Nanobody design against a Bacillus cereus group transglycosylase

Target sequence: MKPVKAQCEKCNHVFTVRFHKLRLSNQVDKHFFICPKCKEEYVSYYSNRKMRQLQDEISEMYSRFRKCKTEEEAGVLDMKLQKRQAEYERIRDELKTKVEGE

Starting nanobody (VHH): QVQLVESGGGSVQAGGSLRLSCAASGSILNILRMGWYRQAPGKQRELVAAILSGSFTIYADFVKGRFTISRDNAKNTVYLQMNSLKPEDTAVYYCKALVTHPFFPGAFESYWGQGTQVTVSS

Predicted starting complex, target first:
Amino acid sequence: MKPVKAQCEKCNHVFTVRFHKLRLSNQVDKHFFICPKCKEEYVSYYSNRKMRQLQDEISEMYSRFRKCKTEEEAGVLDMKLQKRQAEYERIRDELKTKVEGE
Amino acid sequence: QVQLVESGGGSVQAGGSLRLSCAASGSILNILRMGWYRQAPGKQRELVAAILSGSFTIYADFVKGRFTISRDNAKNTVYLQMNSLKPEDTAVYYCKALVTHPFFPGAFESYWGQGTQVTVSS
């Protein structure tokens, strides 16, 4: 995977992003990166077990599109994928509010 | 961040044509799916058409060959050519993109445009 670059919003330093994962006390992972110059932390997202399961399912379903032979097959698969993506995003938003609101 | 900008909406007589455009910009690794949804007042937002990164296209049944979705990969832009428009096609049309974003590792992210009004008069 290509290196990802960012520009720090606080100090404008351009750097290669290195992602970190920190397990919080209730099975929630914090995914973040840090500006190496000013040490400003940037949280990407929080995840829980259900989100990780959904993301695995979504990724597998997306890989299956290349094997579809008809628009009907692709349409059915797309509908299932979009439903799971919506559920994942709903949980992600609720989790972010819970973790950051506490 | 990621922004979707729709254009090409407007008013047209029944039987007429419009071409919608949606340009995606910002920090995007890959666009996995782009498409169009529409919402008429008092109704649920519904899929119109979508295009996947493998060029597979999906159309709602009500399209019946009247609309064509296409993509310019170099510009991260999707188009909806709408022909033989009917008053029932009157709605706000929203662009949606599903992307991988460099700051959300291992996740797909949805983005919506602000919408463009399409009005088809009798």
């Amino acid at each position: 995977m290509k290196p990802v670059k960012a520009q720090c919003e606080k100090c404008n330093h351009v750097f290669t992003v290195r992602f970190h994962k920190l397990r919080l006390s209730n099975q929630v992972d914090k995914h973040f990166f840090i500006c190496p110059k000013c040490k400003e932390e940037y949280v990407s997202y929080y995840s829980n077990r259900k989100m990780r399961q959904l993301q695995d399912e979504i990724s597998e379903m997306y890989s299956r599109f290349r094997k579809c032979k008809t628009e009907e097959e692709a349409g059915v698969l797309d509908m299932k994928l979009q439903k799971r993506q919506a559920e994942y995003e709903r949980i992600r938003d609720e989790l972010k509010t819970k973790v950051e609101g506490e | 961040q990621v922004q979707l900008v729709e254009s090409g909406g407007g008013s047209v007589q029944a039987g007429g044509s419009l071409r919608l455009s949606c340009a995606a910009s910002g920090s995007i690794l890959n666009i996995l799916r782009m498409g169009w949804y529409r919402q008429a007042p008092g109704k649920q937002r519904e899929l119109v058409a979508a295009i996947l990164s493998g060029s597979f296209t999906i159309y709602a049944d009500f399209v019946k060959g009247r609309f064509t979705i296409s993509r310019d990969n170099a510009k991260n832009t999707v188009y909806l050519q709408m022909n033989s428009l009917k008053p029932e096609d009157t709605a706000v049309y929203y662009c949606k993109a599903l992307v991988t974003h460099p700051f959300f590792p291992g996740a797909f992210e949805s983005y919506w445009g602000q919408g463009t009004q399409v009005t088809v008069s009798s």

The site on the transglycosylase has two parts. A helical face carries target Tyr62 and Phe65 and the acidic Glu71, Asp78 and Glu89, while a neighbouring patch around target Val4, Phe19 and Tyr45 receives the nanobody's CDR3. Every structure and binding outcome here comes from computation, not experiment.

Residues are numbered sequentially along each chain, with no antibody scheme. All substitutions are in the binder, and each candidate is built on and compared with the template, the best design so far.

1. The candidate has tyrosine in place of Leu29, arginine in place of Leu32 and glycine in place of Ser53. Leu32 rests on target Tyr62, while Leu29 and Ser53 only graze target Met1 and Tyr62, respectively. This variant is predicted to be less able to bind. None of the new residues keeps a steady contact, although binder Phe108 reaches Tyr62. Losing the leucine's nonpolar packing may contribute.

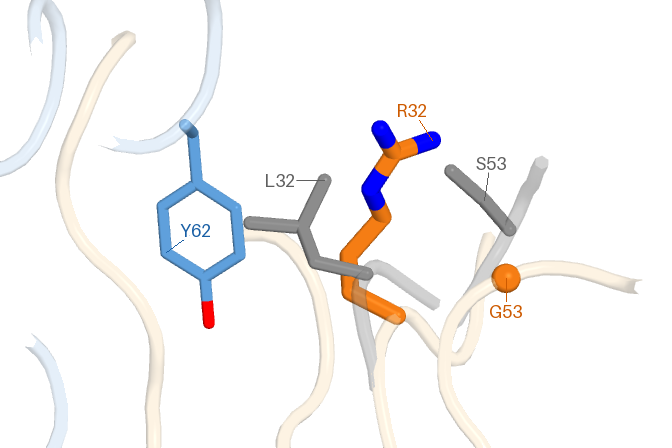
Arginine in place of Leu32 and glycine in place of Ser53 beside target Tyr62, with old side chains gray, new ones orange and target residues blue. In every panel, a dashed line is a polar contact in that particular model; the discussion ignores those that don't recur across predictions.

2. CDR2 takes isoleucine in place of Leu52, leucine in place of Ser53 and lysine in place of Phe56. Leu52 touches target Phe65, Ser53 grazes target Tyr62, and Phe56 lies against target Thr70, Glu71 and Ala74. According to the prediction, the binder holds the target better, and it becomes the template. Ile52 meets target Tyr62, Phe65 and Asp78, Leu53 also covers Tyr62, and Lys56 hydrogen-bonds to the backbone of target Cys68. Fuller burial of the aromatic patch plausibly helps.

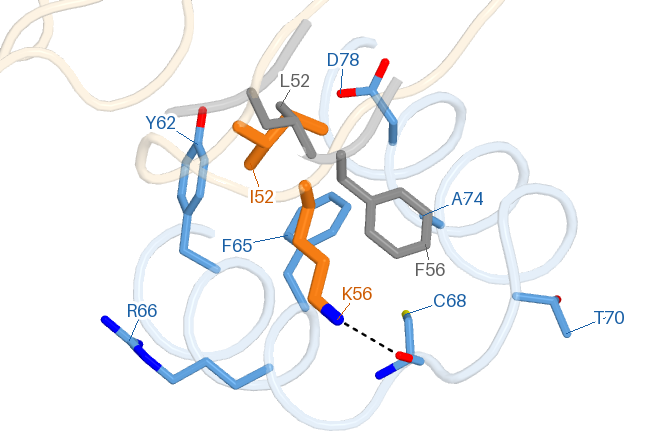
Lysine in place of Phe56 and isoleucine in place of Leu52, with target Tyr62, Phe65 and Cys68.

3. The substitutions are serine in place of Tyr59, which leans on target Glu71, and tyrosine in place of Ala107, which touches target Tyr45. Afterward, the computed affinity is higher, and both are carried forward. Binder Ser59 hydrogen-bonds to Glu71 through backbone and side chain. Tyr107 spans target Tyr45, Met51 and Arg92, and binder Phe108 gains a backbone hydrogen bond to target Tyr88. The polar pairing, the larger ring or both could be responsible.

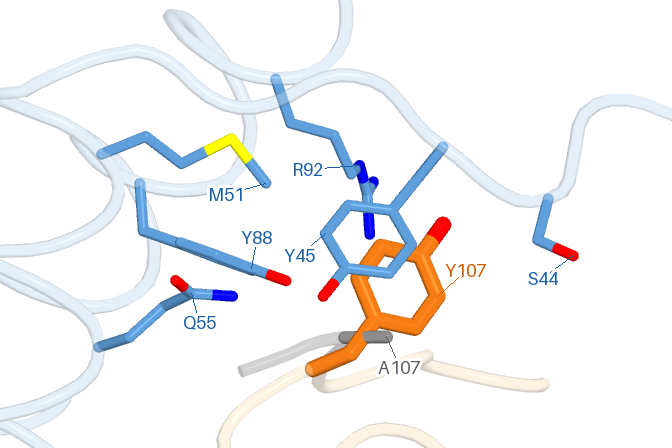
Tyrosine in place of Ala107, with target Tyr45, Met51 and Arg92.

4. CDR3 takes tyrosine in place of Phe103, which touches target Met1, Pro3 and Val4, and leucine in place of Phe104, which touches target Phe19 and Tyr45. Given these, the binder is expected to bind worse. Tyr103 trades Pro3 for Phe19 and Leu104 keeps both partners, but binder Tyr107 loses target Met51 and Arg92, and Phe108 its bond to target Tyr88. The loop may sit less snugly.

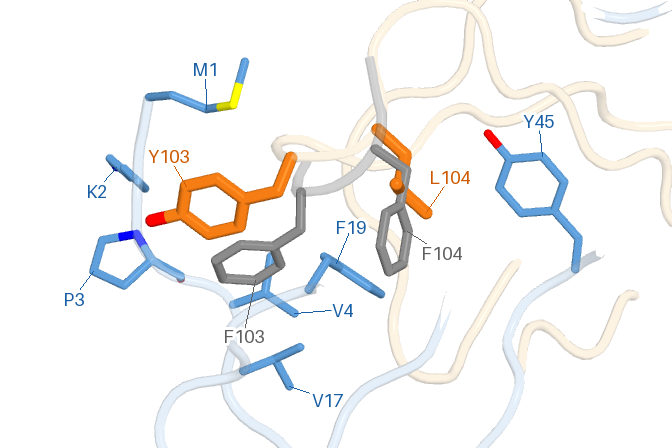
Tyrosine in place of Phe103 and leucine in place of Phe104, with target Val4, Phe19 and Tyr45.

5. The candidate has tyrosine in place of both Ser59 and Phe103, and histidine in place of Tyr107. The old residues engage target Glu71, the target's N-terminus and target Tyr45, Met51 and Arg92, respectively. When these enter the template, predicted binding declines. Tyr59 touches Glu71 without hydrogen bonds, and His107 bonds to target Tyr88 but gives up Met51 and Arg92. Either loss could matter.

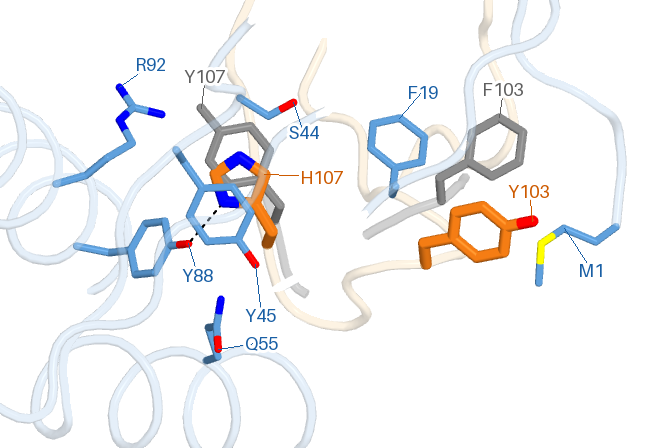
Tyrosine in place of Phe103 and histidine in place of Tyr107, with target Phe19, Tyr45 and Tyr88.

6. Tyrosine goes in place of Ser59, the partner of target Glu71, and in place of Phe103, on the target's N-terminus. The variant is predicted to leave the binder less able to bind. Tyr59 again lacks the hydrogen bonds, and Tyr103 touches target Met1 and Phe19. This pair is therefore unfavorable even with binder Tyr107 intact.

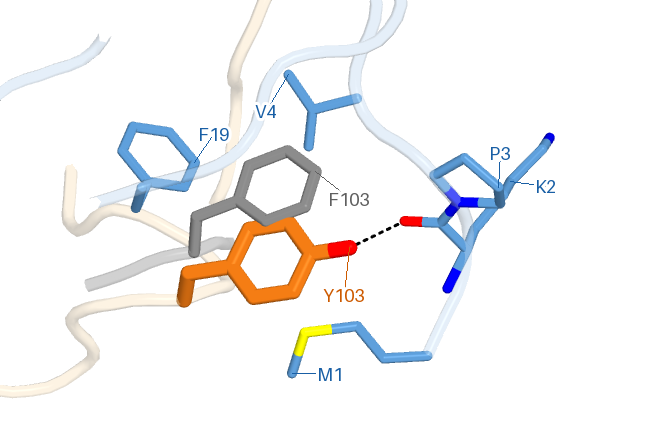
Tyrosine in place of Phe103, with target Met1, Pro3, Val4 and Phe19.

7. The candidate has isoleucine in place of both Arg33 and Ser59, and proline in place of Ile58. Arg33 forms a salt bridge with target Asp78, Ile58 touches target Ala74 and Asp78, and Ser59 bonds to target Glu71. According to the prediction, the binder is far worse at holding the target. No reliable bound arrangement emerges, so the cause is uncertain, but isoleucine cannot form the salt bridge and proline may distort CDR2.

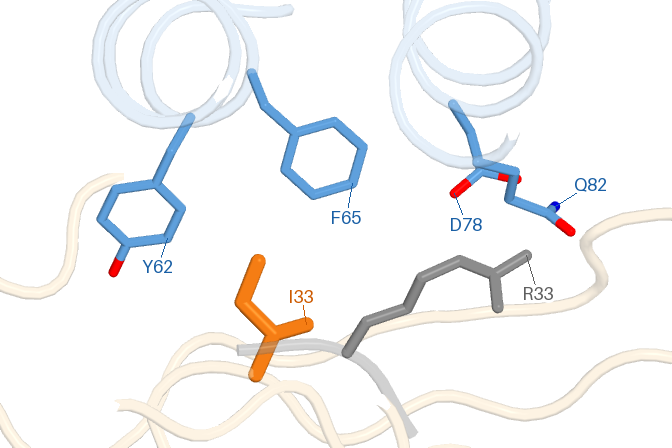
Isoleucine in place of Arg33, with target Asp78 and Gln82.

8. The substitutions are valine in place of Ile52, serine in place of Leu53 and phenylalanine in place of Tyr107. The first two old residues cover target Tyr62, and the third spans target Tyr45, Met51 and Arg92. Afterward, the modelled affinity is lower. Val52 loses target Asp78, Ser53 exchanges packing for a hydrogen bond to Tyr62's backbone, and Phe107 keeps only Tyr45. The smaller side chains probably fill the interface less well.

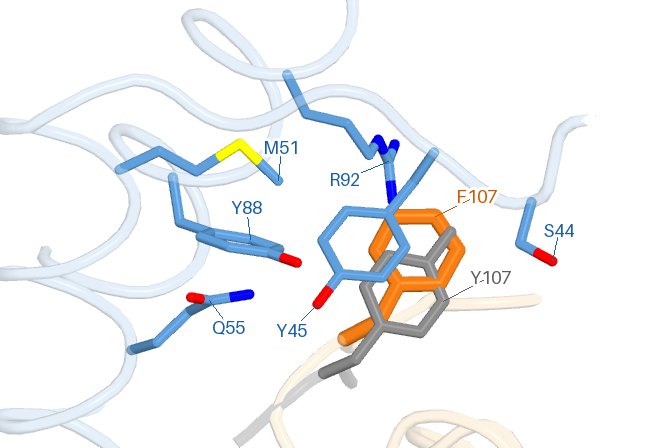
Phenylalanine in place of Tyr107, with target Tyr45, Met51 and Arg92.

9. Tyrosine goes in place of Ser59, which bonds to target Glu71, and leucine in place of Phe104, which rests on target Phe19 and Tyr45. With these, the binder is expected to bind worse. Leu104 adds target Ser44, but the Glu71 hydrogen bonds disappear and binder Tyr107 loses target Met51. The losses apparently outweigh the gains.

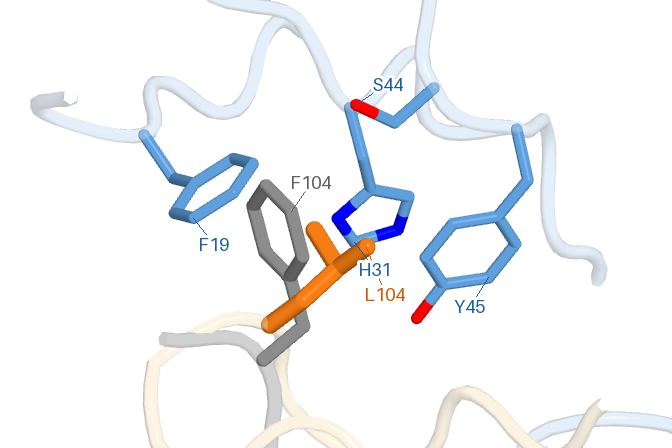
Leucine in place of Phe104, with target Phe19, Ser44 and Tyr45.

10. The candidate has valine in place of Ile58, which touches target Ala74 and Asp78, and tyrosine in place of Phe103, on the target's N-terminus. When these are introduced, predicted binding holds about steady, and the template stays. Val58 keeps both partners and adds target Gly75, while Tyr103 hydrogen-bonds to the backbone of target Lys2. Unless the effects cancel, Tyr103 is tolerated, which points toward its companion substitutions in candidates 4 to 6.

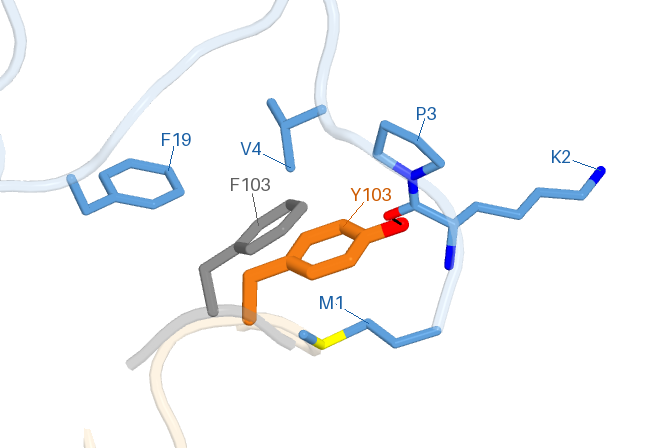
Tyrosine in place of Phe103, with target Met1, Lys2, Val4 and Phe19.

11. The substitutions are proline in place of Ile28, methionine in place of Leu98 and tryptophan in place of Phe104. Ile28 has no steady partner, Leu98 touches target Tyr62 and Gln85, and Phe104 touches target Phe19 and Tyr45. The variant is predicted to be about as able to bind and is not kept. Pro28 stays clear, Met98 meets target Gln82 and Gln85, and Trp104 adds target His31 and Ser44. A larger ring seems to fit without evident benefit.

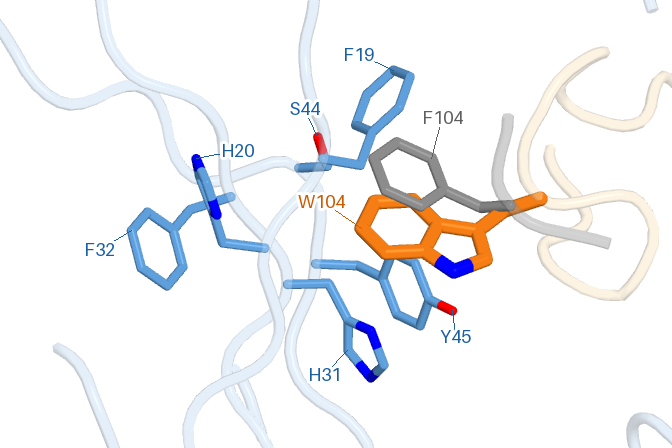
Tryptophan in place of Phe104, with target Phe19, His31, Ser44 and Tyr45.

12. The candidate has leucine in place of Ile58, phenylalanine in place of Tyr107 and aspartate in place of Ser110. Ile58 touches target Ala74 and Asp78, Tyr107 covers the target's Tyr45 patch, and Ser110 hydrogen-bonds to target Glu89. According to the prediction, the binder holds the target far worse. Leu58 shifts from Ala74 to target Glu71, Phe107 loses target Met51, and Asp110 sits close to Glu89. Repulsion between these neighbouring carboxylates is a likely contributor.

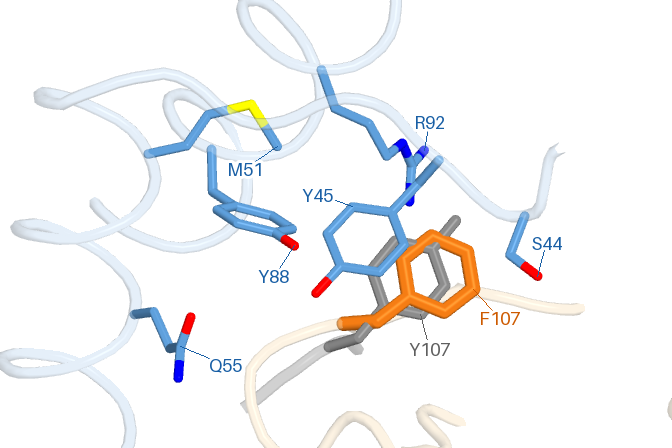
Phenylalanine in place of Tyr107, with target Tyr45, Met51 and Arg92.

13. Glutamate goes in place of Ile52, which lies among target Tyr62, Phe65 and Asp78, and tyrosine in place of Phe103, on the target's N-terminus. Afterward, the computed affinity is far lower. The complex is too uncertain to assign contacts. Since Tyr103 appears tolerable in candidate 10, the likelier cause is a negative charge forced between aromatic rings and Asp78.

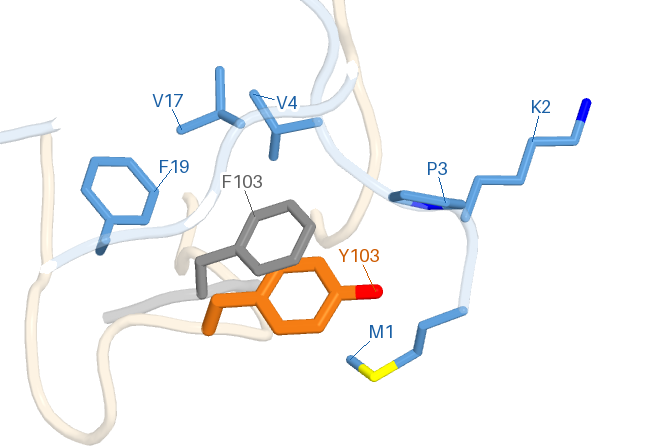
Tyrosine in place of Phe103, with target Met1, Val4 and Phe19.

14. The substitutions are alanine in place of Ser59, which bonds to target Glu71, and aspartate in place of Gly106, whose backbone bonds to target Gln55. Given these, the binder is expected to bind much as before, and neither is kept. Both backbone bonds survive, suggesting that the serine hydroxyl is dispensable. Asp106 hydrogen-bonds to the target's own Ser59 but approaches target Asp56, so attraction and repulsion may cancel.

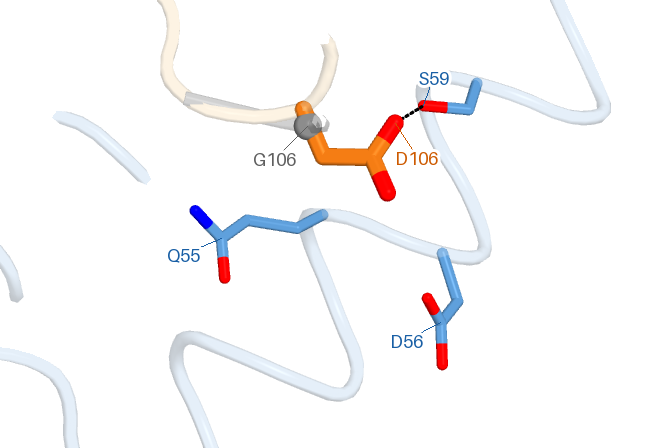
Aspartate in place of Gly106, with target Gln55, Asp56 and Ser59.

15. The candidate has threonine in place of Arg33, leucine in place of Ile58 and tryptophan in place of Tyr107. Arg33 pairs with target Asp78, Ile58 touches target Ala74 and Asp78, and Tyr107 covers the target's Tyr45 patch. When these enter the template, predicted binding declines sharply. The binder cannot be placed reliably. As in candidate 7, loss of the salt bridge is a suspect, though neither candidate isolates it.

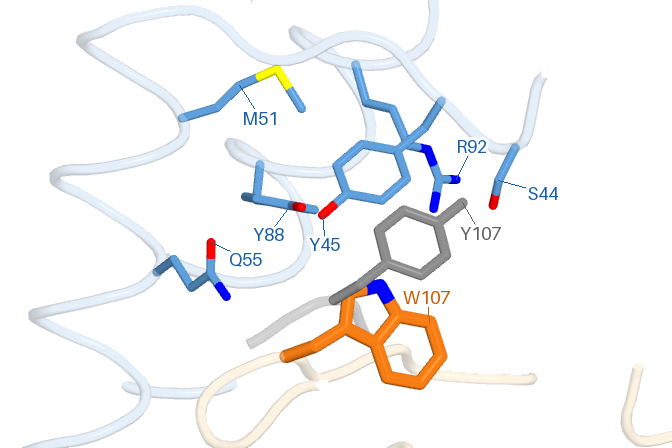
Tryptophan in place of Tyr107, with target Tyr45, Met51 and Arg92.

16. Phenylalanine goes in place of Leu53, which covers target Tyr62, and tyrosine in place of Phe104, which touches target Phe19 and Tyr45. This variant is predicted to be less able to bind. Tyr104 keeps both partners, whereas Phe53 finds no steady contact and binder Lys56 loses target Phe65. The bulkier ring may fit poorly in CDR2.

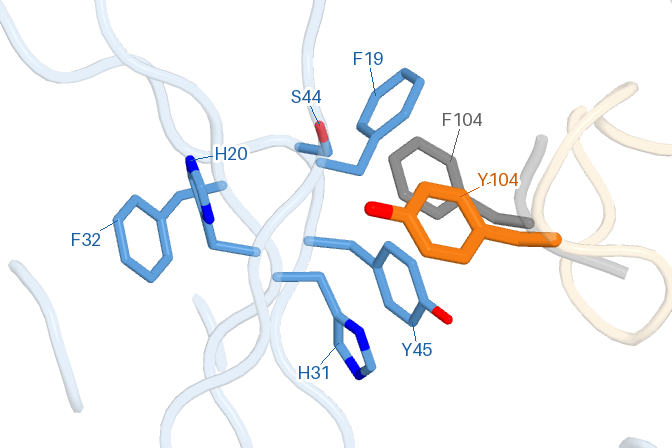
Tyrosine in place of Phe104, with target Phe19, His31 and Tyr45.

17. The substitutions are methionine in place of Ile28, which has no steady partner, and isoleucine in place of Leu98, which touches target Tyr62 and Gln85. According to the prediction, the binder is better at holding the target, and it becomes the template. Met28 reaches target Val4, while Ile98 keeps only Gln85. Methionine's longer, flexible side chain may help, but the two effects are not separated.

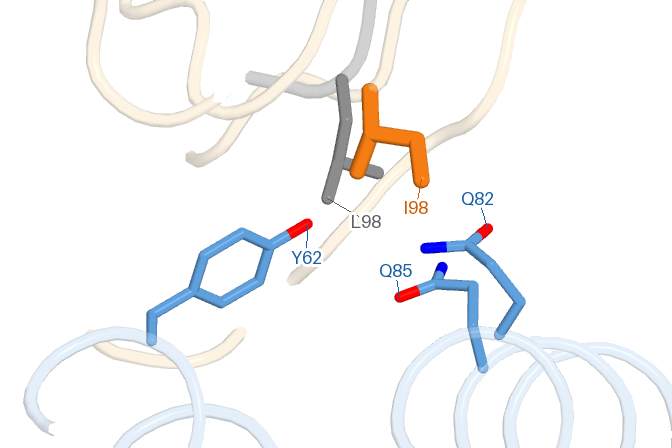
Isoleucine in place of Leu98, with target Tyr62, Gln82 and Gln85.

18. CDR3 takes methionine in place of Tyr107 and isoleucine in place of Phe108. Tyr107 spans target Tyr45, Met51 and Arg92, and Phe108 nestles among target Gln55, Ile58, Tyr62 and Tyr88. Afterward, the modelled affinity is lower. Met107 keeps only target Tyr45, and Ile108 only target Ile58. Aliphatic side chains probably cannot cover this surface as the broad rings do.

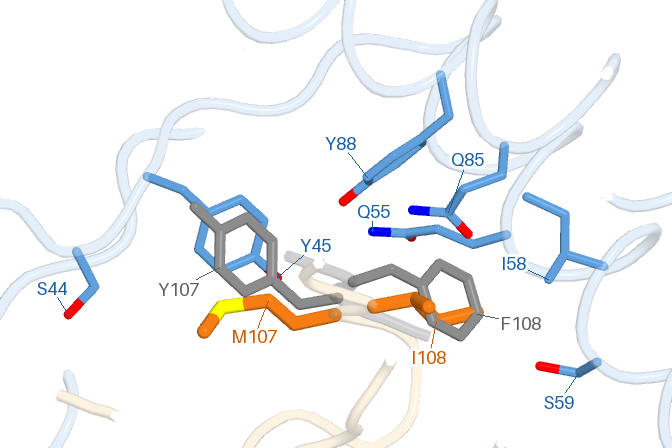
Isoleucine in place of Phe108 and methionine in place of Tyr107, with target Tyr45, Ile58 and Tyr88.

The best design is candidate 17, which also carries the substitutions of candidates 2 and 3. It is predicted to bind far better than the starting nanobody, with a confidently modelled interface.

Final sequence: QVQLVESGGGSVQAGGSLRLSCAASGSMLNILRMGWYRQAPGKQRELVAAIILGSKTISADFVKGRFTISRDNAKNTVYLQMNSLKPEDTAVYYCKAIVTHPFFPGYFESYWGQGTQVTVSS

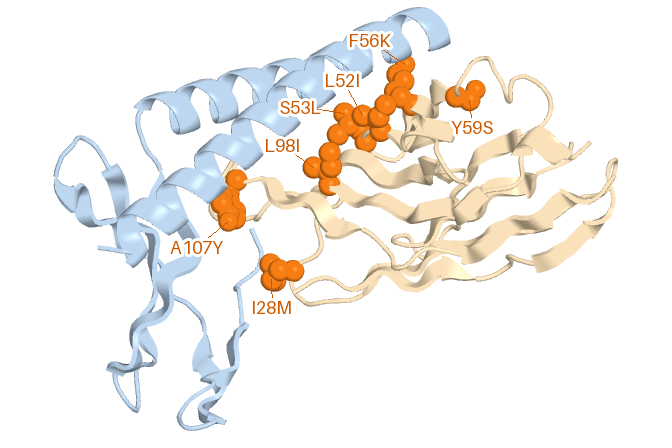
The final complex, with the target pale blue, the binder pale orange and side chains that differ from the start as orange spheres.

On the helical face, the predictions favor aliphatic binder residues at 32, 52 and 53 around target Tyr62 and Phe65, and isoleucine or valine at 58. They also favor a partner for each target acid: Arg33 for Asp78, Ser110 for Glu89, and a small residue at 59 whose backbone can bond to Glu71.

In CDR3 they favor aromatic rings: at 103 and 104 over the target's N-terminus and Phe19, tyrosine at 107 against target Tyr45, Met51 and Arg92, and phenylalanine at 108 between target Ile58 and Tyr88. Binder Met28 and Ile98 are favored as a pair.

The predictions argue against acids at binder positions 52 and 110, removing Arg33, bulky rings at 53 or 59, and aliphatic replacements for the CDR3 rings. Because every candidate combines substitutions, these preferences for single positions remain inferences.